# Editing a nanobody against a Pseudomonadaceae DUF465 protein

The starting design is a nanobody modelled against a DUF465 domain-containing protein from Pseudomonadaceae. All structures and binding outcomes here are computed, with no laboratory measurement of affinity behind them.

Target sequence: MYYVDPHPLSKDFPDMAEALRRLRQTSPSFSRLVEDYEALDKRICLIEGGTENMDDLQLNALKQERVVMKDDIARQLRKALDNGS

Starting nanobody: QVQLVESGGGLVQAGGSLRLSCAASGSISRIYAMGWYRQAPGKQRELVAAITSGGITNYADSVKGRFTLSRDNAKNTVYLQMNSLKPEDTAVYYCNVNSSGQYWGQGTQVTVSS

Predicted complex (target, then binder):
């Protein structure tokens, strides 16, 4: 019934698309982190959209984990830009 | 994928303690959250405690201060230490893992007698 707004990395890092692509190509661990983030975001959208059921306490914990993962992605992107520019 | 083995349930007198364990097979780095749910006969299953891979822990209000969730990374195992047990804690306790989907253990019975 309700539209659920996804949290894609392009929304949070709009001016870093090339750095994101380059780091995914050169760092397998970073690529895996991005994949895990995207998978978690997709699951949260399915739960909030009513496709999958989950209690509110556990859903909130997954949303907090999504923030933690996004912060880690941001740190690695910043480090890569500082080192590669 | 993840395979779950629960242990540690049983019969205990009110005021007593039990320690549940849940051993996960597979890569724990793929798991977003692990926890325990419980279900008493005729009632809905409820979250008891959960911990995310980032270390965020949450407890149901009914167990705060009595139950402690911990993780042993060397054994890929989480523990639920249950203290000051009450008859209303009687239930089947299920290990739950969130990764690409939800995975559930077979359940372990906890019975608290007065």
């Amino acid at each position: 019934m309700y539209y659920v707004d996804p949290h894609p990395l392009s929304k949070d890092f709009p001016d870093m698309a090339e750095a994101l692509r380059r780091l995914r190509q050169t760092s397998p661990s970073f690529s895996r982190l991005v994949e895990d983030y995207e998978a978690l975001d997709k699951r949260i959208c399915l739960i909030e959209g009513g496709t999958e059921n989950m209690d509110d306490l556990q859903l909130n914990a997954l949303k907090q984990e999504r923030v933690v993962m996004k912060d880690d992605i941001a740190r690695q992107l910043r480090k890569a830009l500082d080192n590669g520019s | 994928q993840v395979q779950l083995v629960e242990s540690g349930g049983g019969l205990v007198q009110a005021g007593g303690s039990l320690r549940l364990s849940c051993a996960a097979s597979g890569s724990i780095s793929r798991i977003y959250a692990m926890g325990w749910y419980r279900q008493a006969p005729g009632k809905q299953r409820e979250l008891v405690a959960a911990i995310t891979s980032g270390g965020i822990t949450n407890y149901a209000d009914s167990v705060k201060g009595r139950f402690t969730l911990s993780r042993d990374n060397a054994k890929n195992t989480v523990y639920l230490q249950m203290n000051s047990l009450k008859p209303e804690d009687t239930a089947v306790y299920y290990c739950n893992v969130n990764s690409s989907g939800q995975y559930w253990g077979q359940g372990t019975q906890v019975t608290v007698s007065s």

Residues are numbered sequentially along each chain, without an antibody numbering scheme.

The nanobody sits on a largely helical surface. In CDR1, R30 forms a salt bridge with target D36, while Y32 hydrogen-bonds to the D36 backbone and rests against target D36, L40 and M69. In CDR2, T52, I56 and N58 lie against target A61, Q64 and L57, respectively, and both S53 and the backbone of G54 hydrogen-bond to target E65. In CDR3, N98 and the backbone of S99 hydrogen-bond to target R43. The framework also takes part: Y37 hydrogen-bonds to target D55, and L47 meets target D55 and L57.

Each candidate is built from, and compared with, the best design so far, called the incumbent. Edits always refer to nanobody residues.

## 1. Y32D

Predicted affinity falls with Y32D. The CDR1 tyrosine's contacts with target D36, L40 and M69 give way to an aspartate that forms a salt bridge with target R43 and touches L62. Elsewhere, binder Y37 switches its hydrogen bond from target D55 to Q58, and binder A50 and T52 pick up contacts with target Q58 and L62.

The new charge pair apparently cannot make up for losing a broad ring over a partly nonpolar surface. The starting design remains the incumbent.

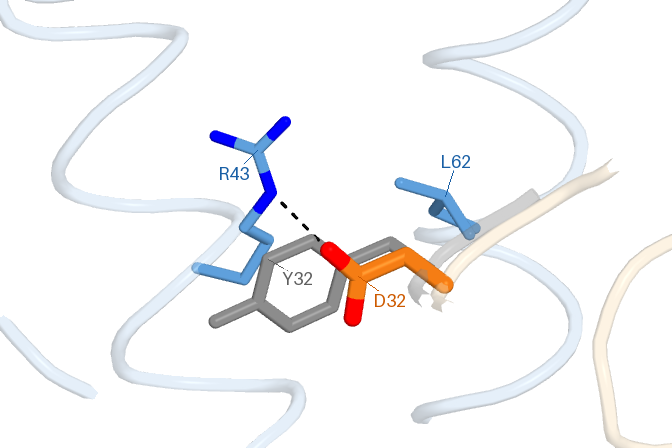
Y32D near target R43 and L62, with the old binder laid onto the new pose; in the close-ups, old side chains are gray, new ones orange and target residues blue. These views use one predicted model apiece and draw its polar contacts as dashes; the text follows the consensus of the predictions, so the two can differ.

## 2. S53P + G54D + S100Q

The candidate carrying S53P + G54D + S100Q is predicted to bind worse, and it cannot be placed reliably on the target. In the incumbent, S53 and G54 of CDR2 hydrogen-bond to target E65, while S100 of CDR3 only grazes target R43.

Proline removes the serine hydroxyl, and aspartate brings negative charge toward a glutamate. Either could disturb the loop, but the individual effects are unresolved and none of the edits is kept.

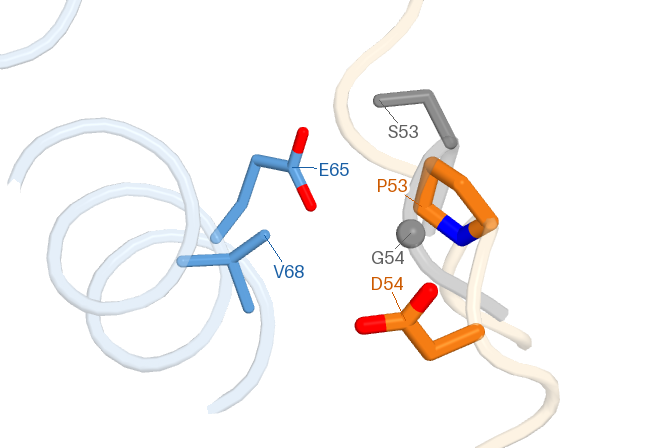
G54D and S53P, with target E65 and V68.

## 3. Y32R

Y32R sends predicted affinity sharply down. No dependable pose emerges to show what replaces the tyrosine's contacts with target D36, L40 and M69.

Arginine is long, but it lacks an aromatic ring and could bring positive charge near target R43. Since both charges have now fared poorly at this position, a largely nonpolar ring seems the better fit. Y32 stays.

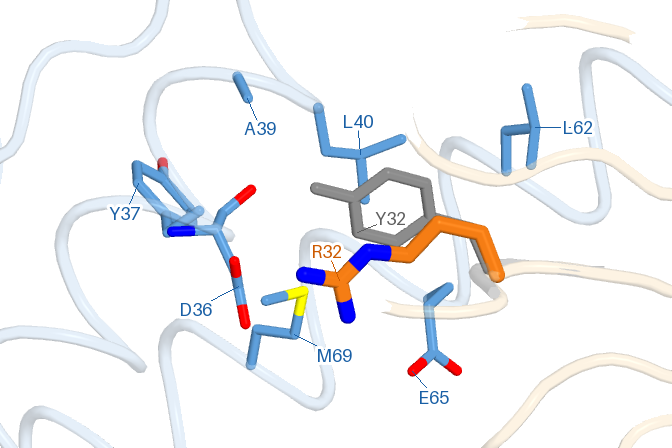
Y32R laid onto the earlier design's pose, with target D36, Y37, A39, L40, L62, E65 and M69.

## 4. S100A

S100A leaves predicted affinity about where it was. Serine and alanine both merely brush target R43 from CDR3, although binder Y32 loses its packing against target D36.

The serine hydroxyl appears to contribute little, as expected for a group with no hydrogen-bond partner on the target. The incumbent is unchanged.

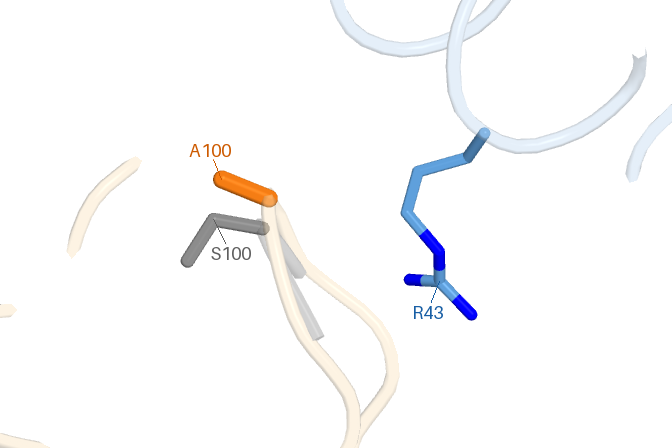
S100A beside target R43.

## 5. R30W + T52K + S99Y

With R30W + T52K + S99Y, the nanobody is predicted to bind far worse, and its placement becomes uncertain. The edits reach all three CDRs: R30 supplies the salt bridge to target D36, T52 sits against target A61, and the S99 backbone bonds to target R43.

Tryptophan cannot keep that salt bridge, and lysine and tyrosine need more room than the residues they replace. No single cause can be picked out, and the set is dropped.

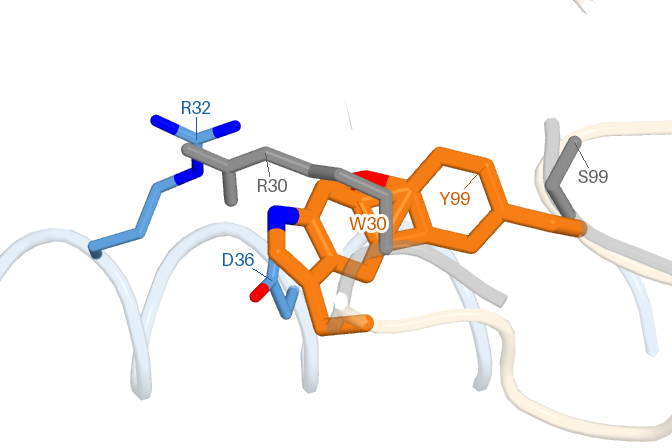
R30W and S99Y laid onto the earlier design's pose, with target R32 and D36.

## 6. Y59E

Predicted affinity rises with Y59E. This CDR2 tyrosine makes only a glancing contact with target L57, and the glutamate has no persistent contact with the target at all.

The contacts do not explain the gain, though an indirect effect on the loop or its seating is possible. The Y59E design becomes the incumbent.

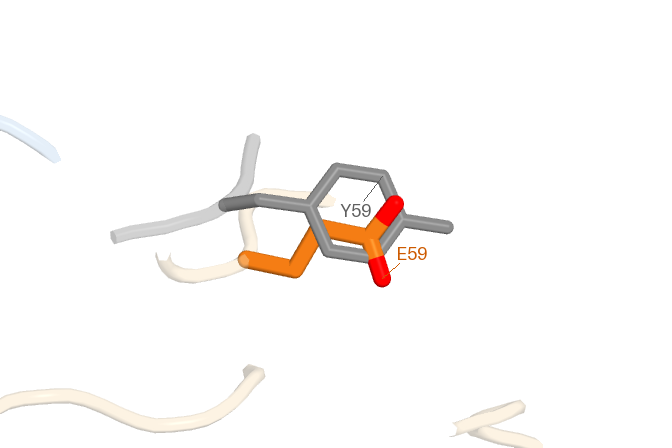
Y59E, with no target residue close enough to be drawn.

## 7. I56L

The I56L candidate is predicted to bind worse. In the new incumbent, the CDR2 isoleucine lies across target A61, Q64 and E65, whereas leucine reaches only Q64.

The two residues have the same size and similar hydrophobicity, which points to shape. Isoleucine branches closer to the backbone, and that probably lets it cover more of this stretch of helix. I56 is retained.

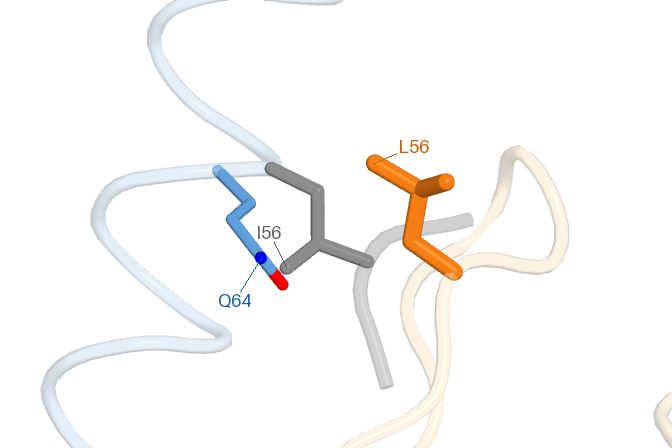
I56L next to target Q64, with the old binder laid onto the new pose.

## 8. G101V

G101V brings a large fall in predicted affinity. The CDR3 glycine lightly touches target R43 and E52, and valine keeps only the faint contact with R43.

So small a change in contacts hardly accounts for the loss. Glycine may allow a backbone shape that branched valine resists, which would make it important even with little direct contact. The edit is discarded.

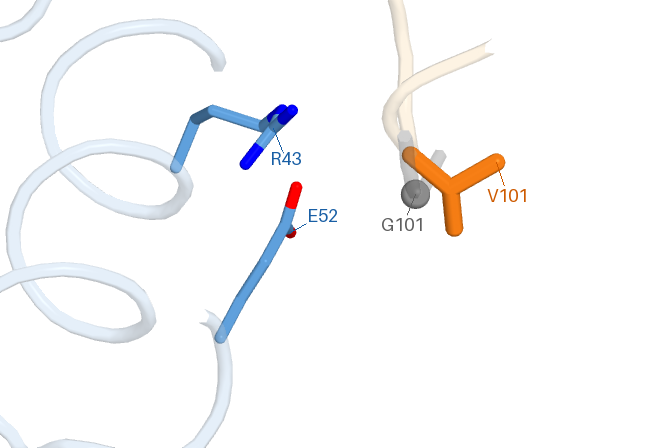
G101V near target R43 and E52.

## 9. S53R

Predicted affinity holds roughly level with S53R. The serine in CDR2 hydrogen-bonds to target E65, while the longer arginine instead forms a salt bridge with target D36.

One polar interaction is traded for another, apparently of similar worth. An exposed salt bridge competes with water and restrains a flexible side chain, so its net benefit can be small. The incumbent keeps S53.

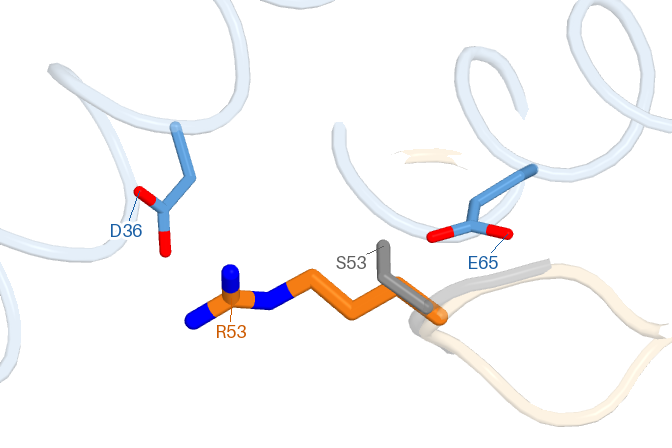
S53R with target D36 and E65.

## 10. A50Q

After A50Q, the design is predicted to bind much worse. The alanine, at the start of CDR2, just reaches target Q58, and the glutamine variant yields no trustworthy pose.

A light contact need not mean there is room to grow. The likely problem is that a longer polar side chain crowds a place where the two proteins come close. A50 stays.

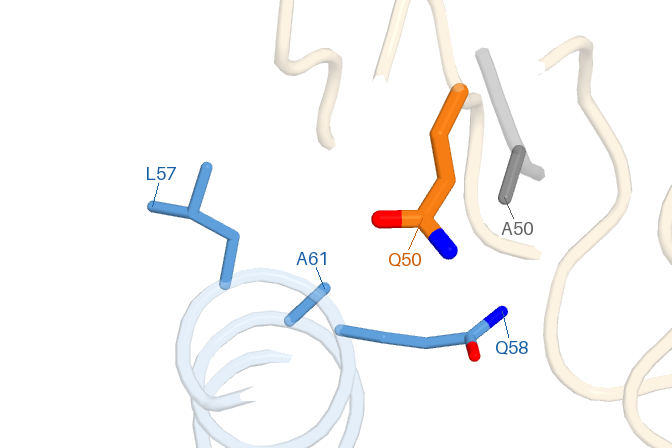
A50Q with target L57, Q58 and A61.

## 11. I56T + N98G + G101P

Predicted affinity falls steeply for I56T + N98G + G101P, and the model settles on no reliable arrangement. In the incumbent, I56 covers target A61, Q64 and E65, N98 bonds to target R43 and leans on M54, and G101 skims target R43 and E52.

The edits shrink a nonpolar contact in CDR2, remove a bonding side chain from CDR3 and stiffen that loop. The result fits the earlier sensitivity of positions 56 and 101 but cannot be assigned to either. All three edits are dropped.

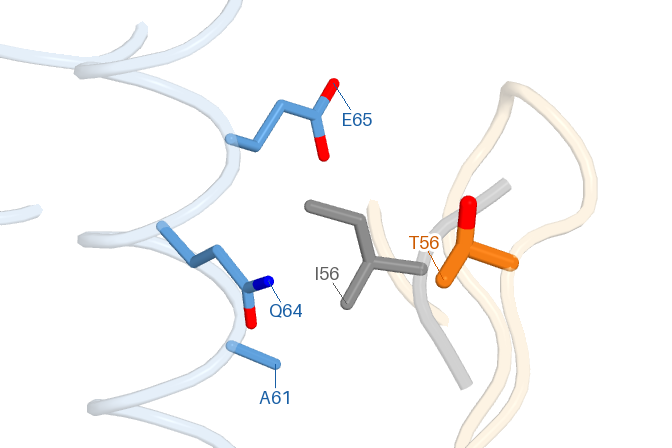
I56T laid onto the earlier design's pose, with target A61, Q64 and E65.

## 12. Q102D

Q102D makes no clear difference to predicted affinity. The CDR3 glutamine hydrogen-bonds to the backbone of target N53, whereas the shorter aspartate only skirts the target's loop residues E52 and N53. Binder A33 gains a contact with target Q58, and binder R30 loses its packing against target D36.

Either that hydrogen bond is worth little or the other shifts offset its loss. Q102 remains.

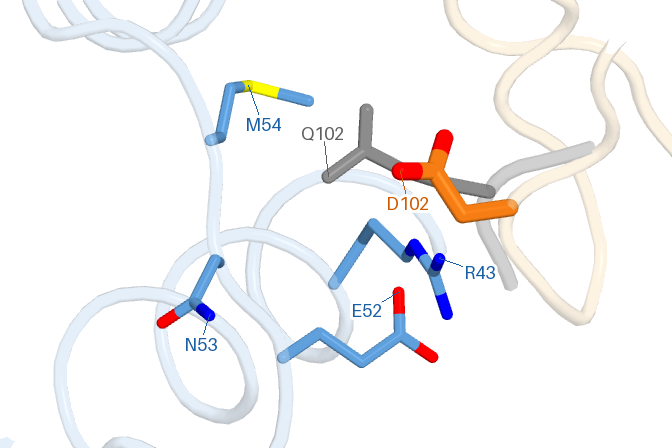
Q102D with target R43, E52, N53 and M54.

## 13. N58V

With N58V, the nanobody is predicted to bind better. The incumbent's CDR2 asparagine hydrogen-bonds to the backbone of target L57. Valine gives up that bond and nestles against target L57 and A61, while binder A50 now packs against target Q58.

Leucine and alanine form a nonpolar patch, which plausibly suits a hydrocarbon side chain better than an amide. N58V joins Y59E in the incumbent.

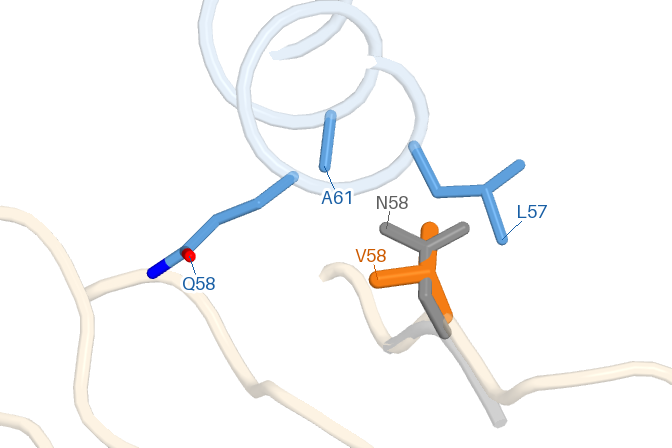
N58V against target L57, Q58 and A61.

## 14. Y32F + N98D + S100W

The combination Y32F + N98D + S100W raises predicted affinity. In CDR1, Y32 by now rests on target A39, L40 and R43, and phenylalanine keeps those contacts without the hydroxyl.

In CDR3, D98 turns the asparagine's hydrogen bond to target R43 into a salt bridge and still touches M54, though it lies close to the like-charged target E52. Where S100 only grazed target R43 and E52, W100 spreads over A39, K42, R43 and L46. The backbone hydrogen bond from binder S99 to target R43 is lost.

Charge pairing and wider coverage of the helix are both plausible gains, since the long stems of lysine and arginine also offer surface to a ring. No edit is tested alone, so the credit belongs to the set, and all three enter the incumbent.

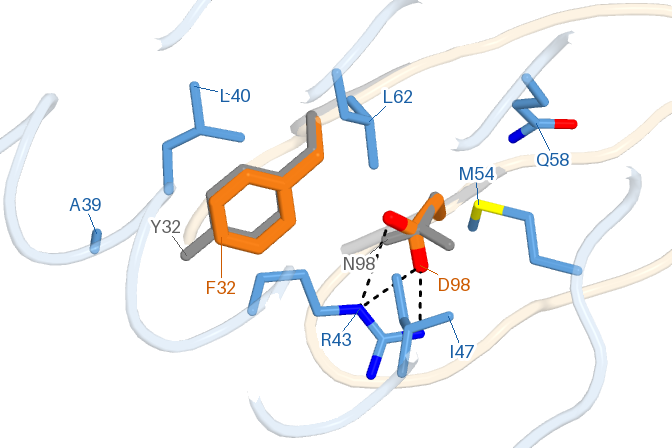
Y32F and N98D with target A39, L40, R43, I47, M54, Q58 and L62.

## 15. V58A

Predicted affinity is essentially unchanged by V58A. Alanine keeps the CDR2 contact with target L57 but no longer reaches A61.

This refines the reading of N58V: having a small nonpolar residue by L57 may matter more than the extra reach to A61. With no gain from the edit, V58 stays.

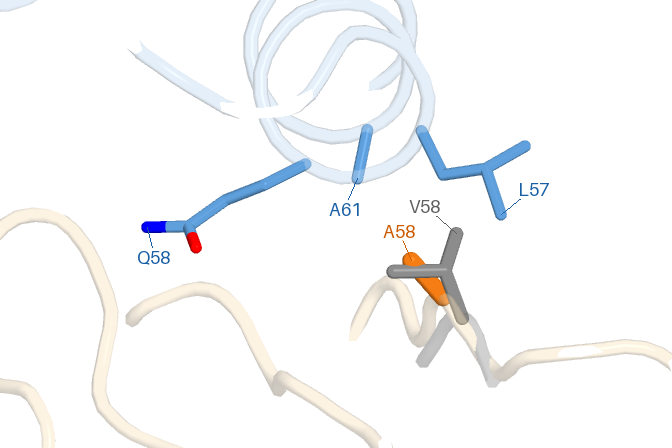
V58A beside target L57, Q58 and A61.

## 16. T52R + G54F + G55P

The CDR2 set T52R + G54F + G55P is predicted to bind far worse. R52 still lies against target A61 and L62 and touches E65, but lacks the threonine's hydrogen bond to E65. F54 loses the glycine's backbone bond to that glutamate and only brushes target E65 and M69. P55 gives up the glycine's faint contact with E65.

Binder A50 also loses its packing with target Q58, and binder I56 its packing with target A61 and Q64. Added bulk and rigidity seem to unseat the loop, although the edits' separate shares are unknown. The incumbent stands.

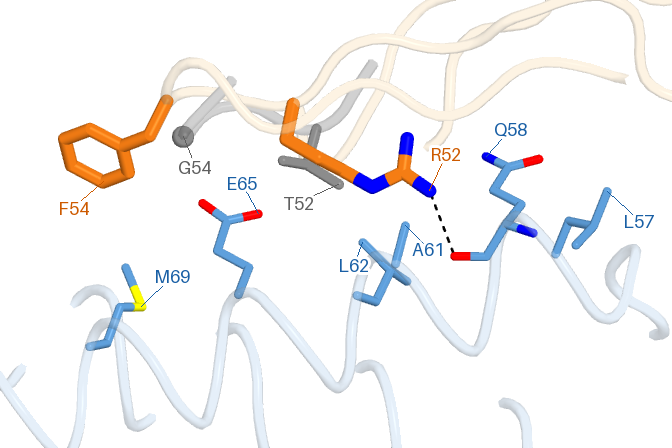
T52R and G54F with target L57, Q58, A61, L62, E65 and M69.

## The best design and what the target wants

Candidate 14 is the best overall, carrying Y32F + N58V + Y59E + N98D + S100W. It is predicted to bind far better than the starting design, and its interface is modelled with confidence.

Final nanobody: QVQLVESGGGLVQAGGSLRLSCAASGSISRIFAMGWYRQAPGKQRELVAAITSGGITVEADSVKGRFTLSRDNAKNTVYLQMNSLKPEDTAVYYCNVDSWGQYWGQGTQVTVSS

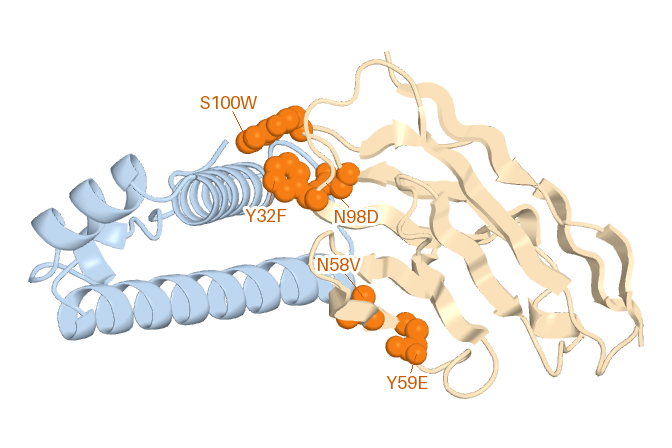
The final complex, with the target pale blue, the binder pale orange and the side chains that differ from the start shown as orange spheres.

Along the target helix from D36 to L46, the predictions favor aromatic cover supported by charge pairs. Binder F32 and W100 supply the rings, R30 pairs with target D36, and D98 pairs with target R43, though F32, D98 and W100 are supported only as a group.

Along the helix from L57 to E65, they favor a compact CDR2: alanine at binder position 50, isoleucine at 56, a small nonpolar residue at 58, and T52, S53 and the G54 backbone bonding to target E65. Framework Y37 and L47 meet target D55, L57 and Q58, while Q102 bonds to the backbone of target E52 and N53. Glutamate is favored at binder position 59 for reasons the contacts leave open.

The predictions argue against a charge at binder position 32, a longer polar side chain at 50, leucine at 56, replacing G101, and crowding or stiffening the CDR2 turn. A new salt bridge alone is no promise of improvement, especially when it costs the contact of an aromatic ring.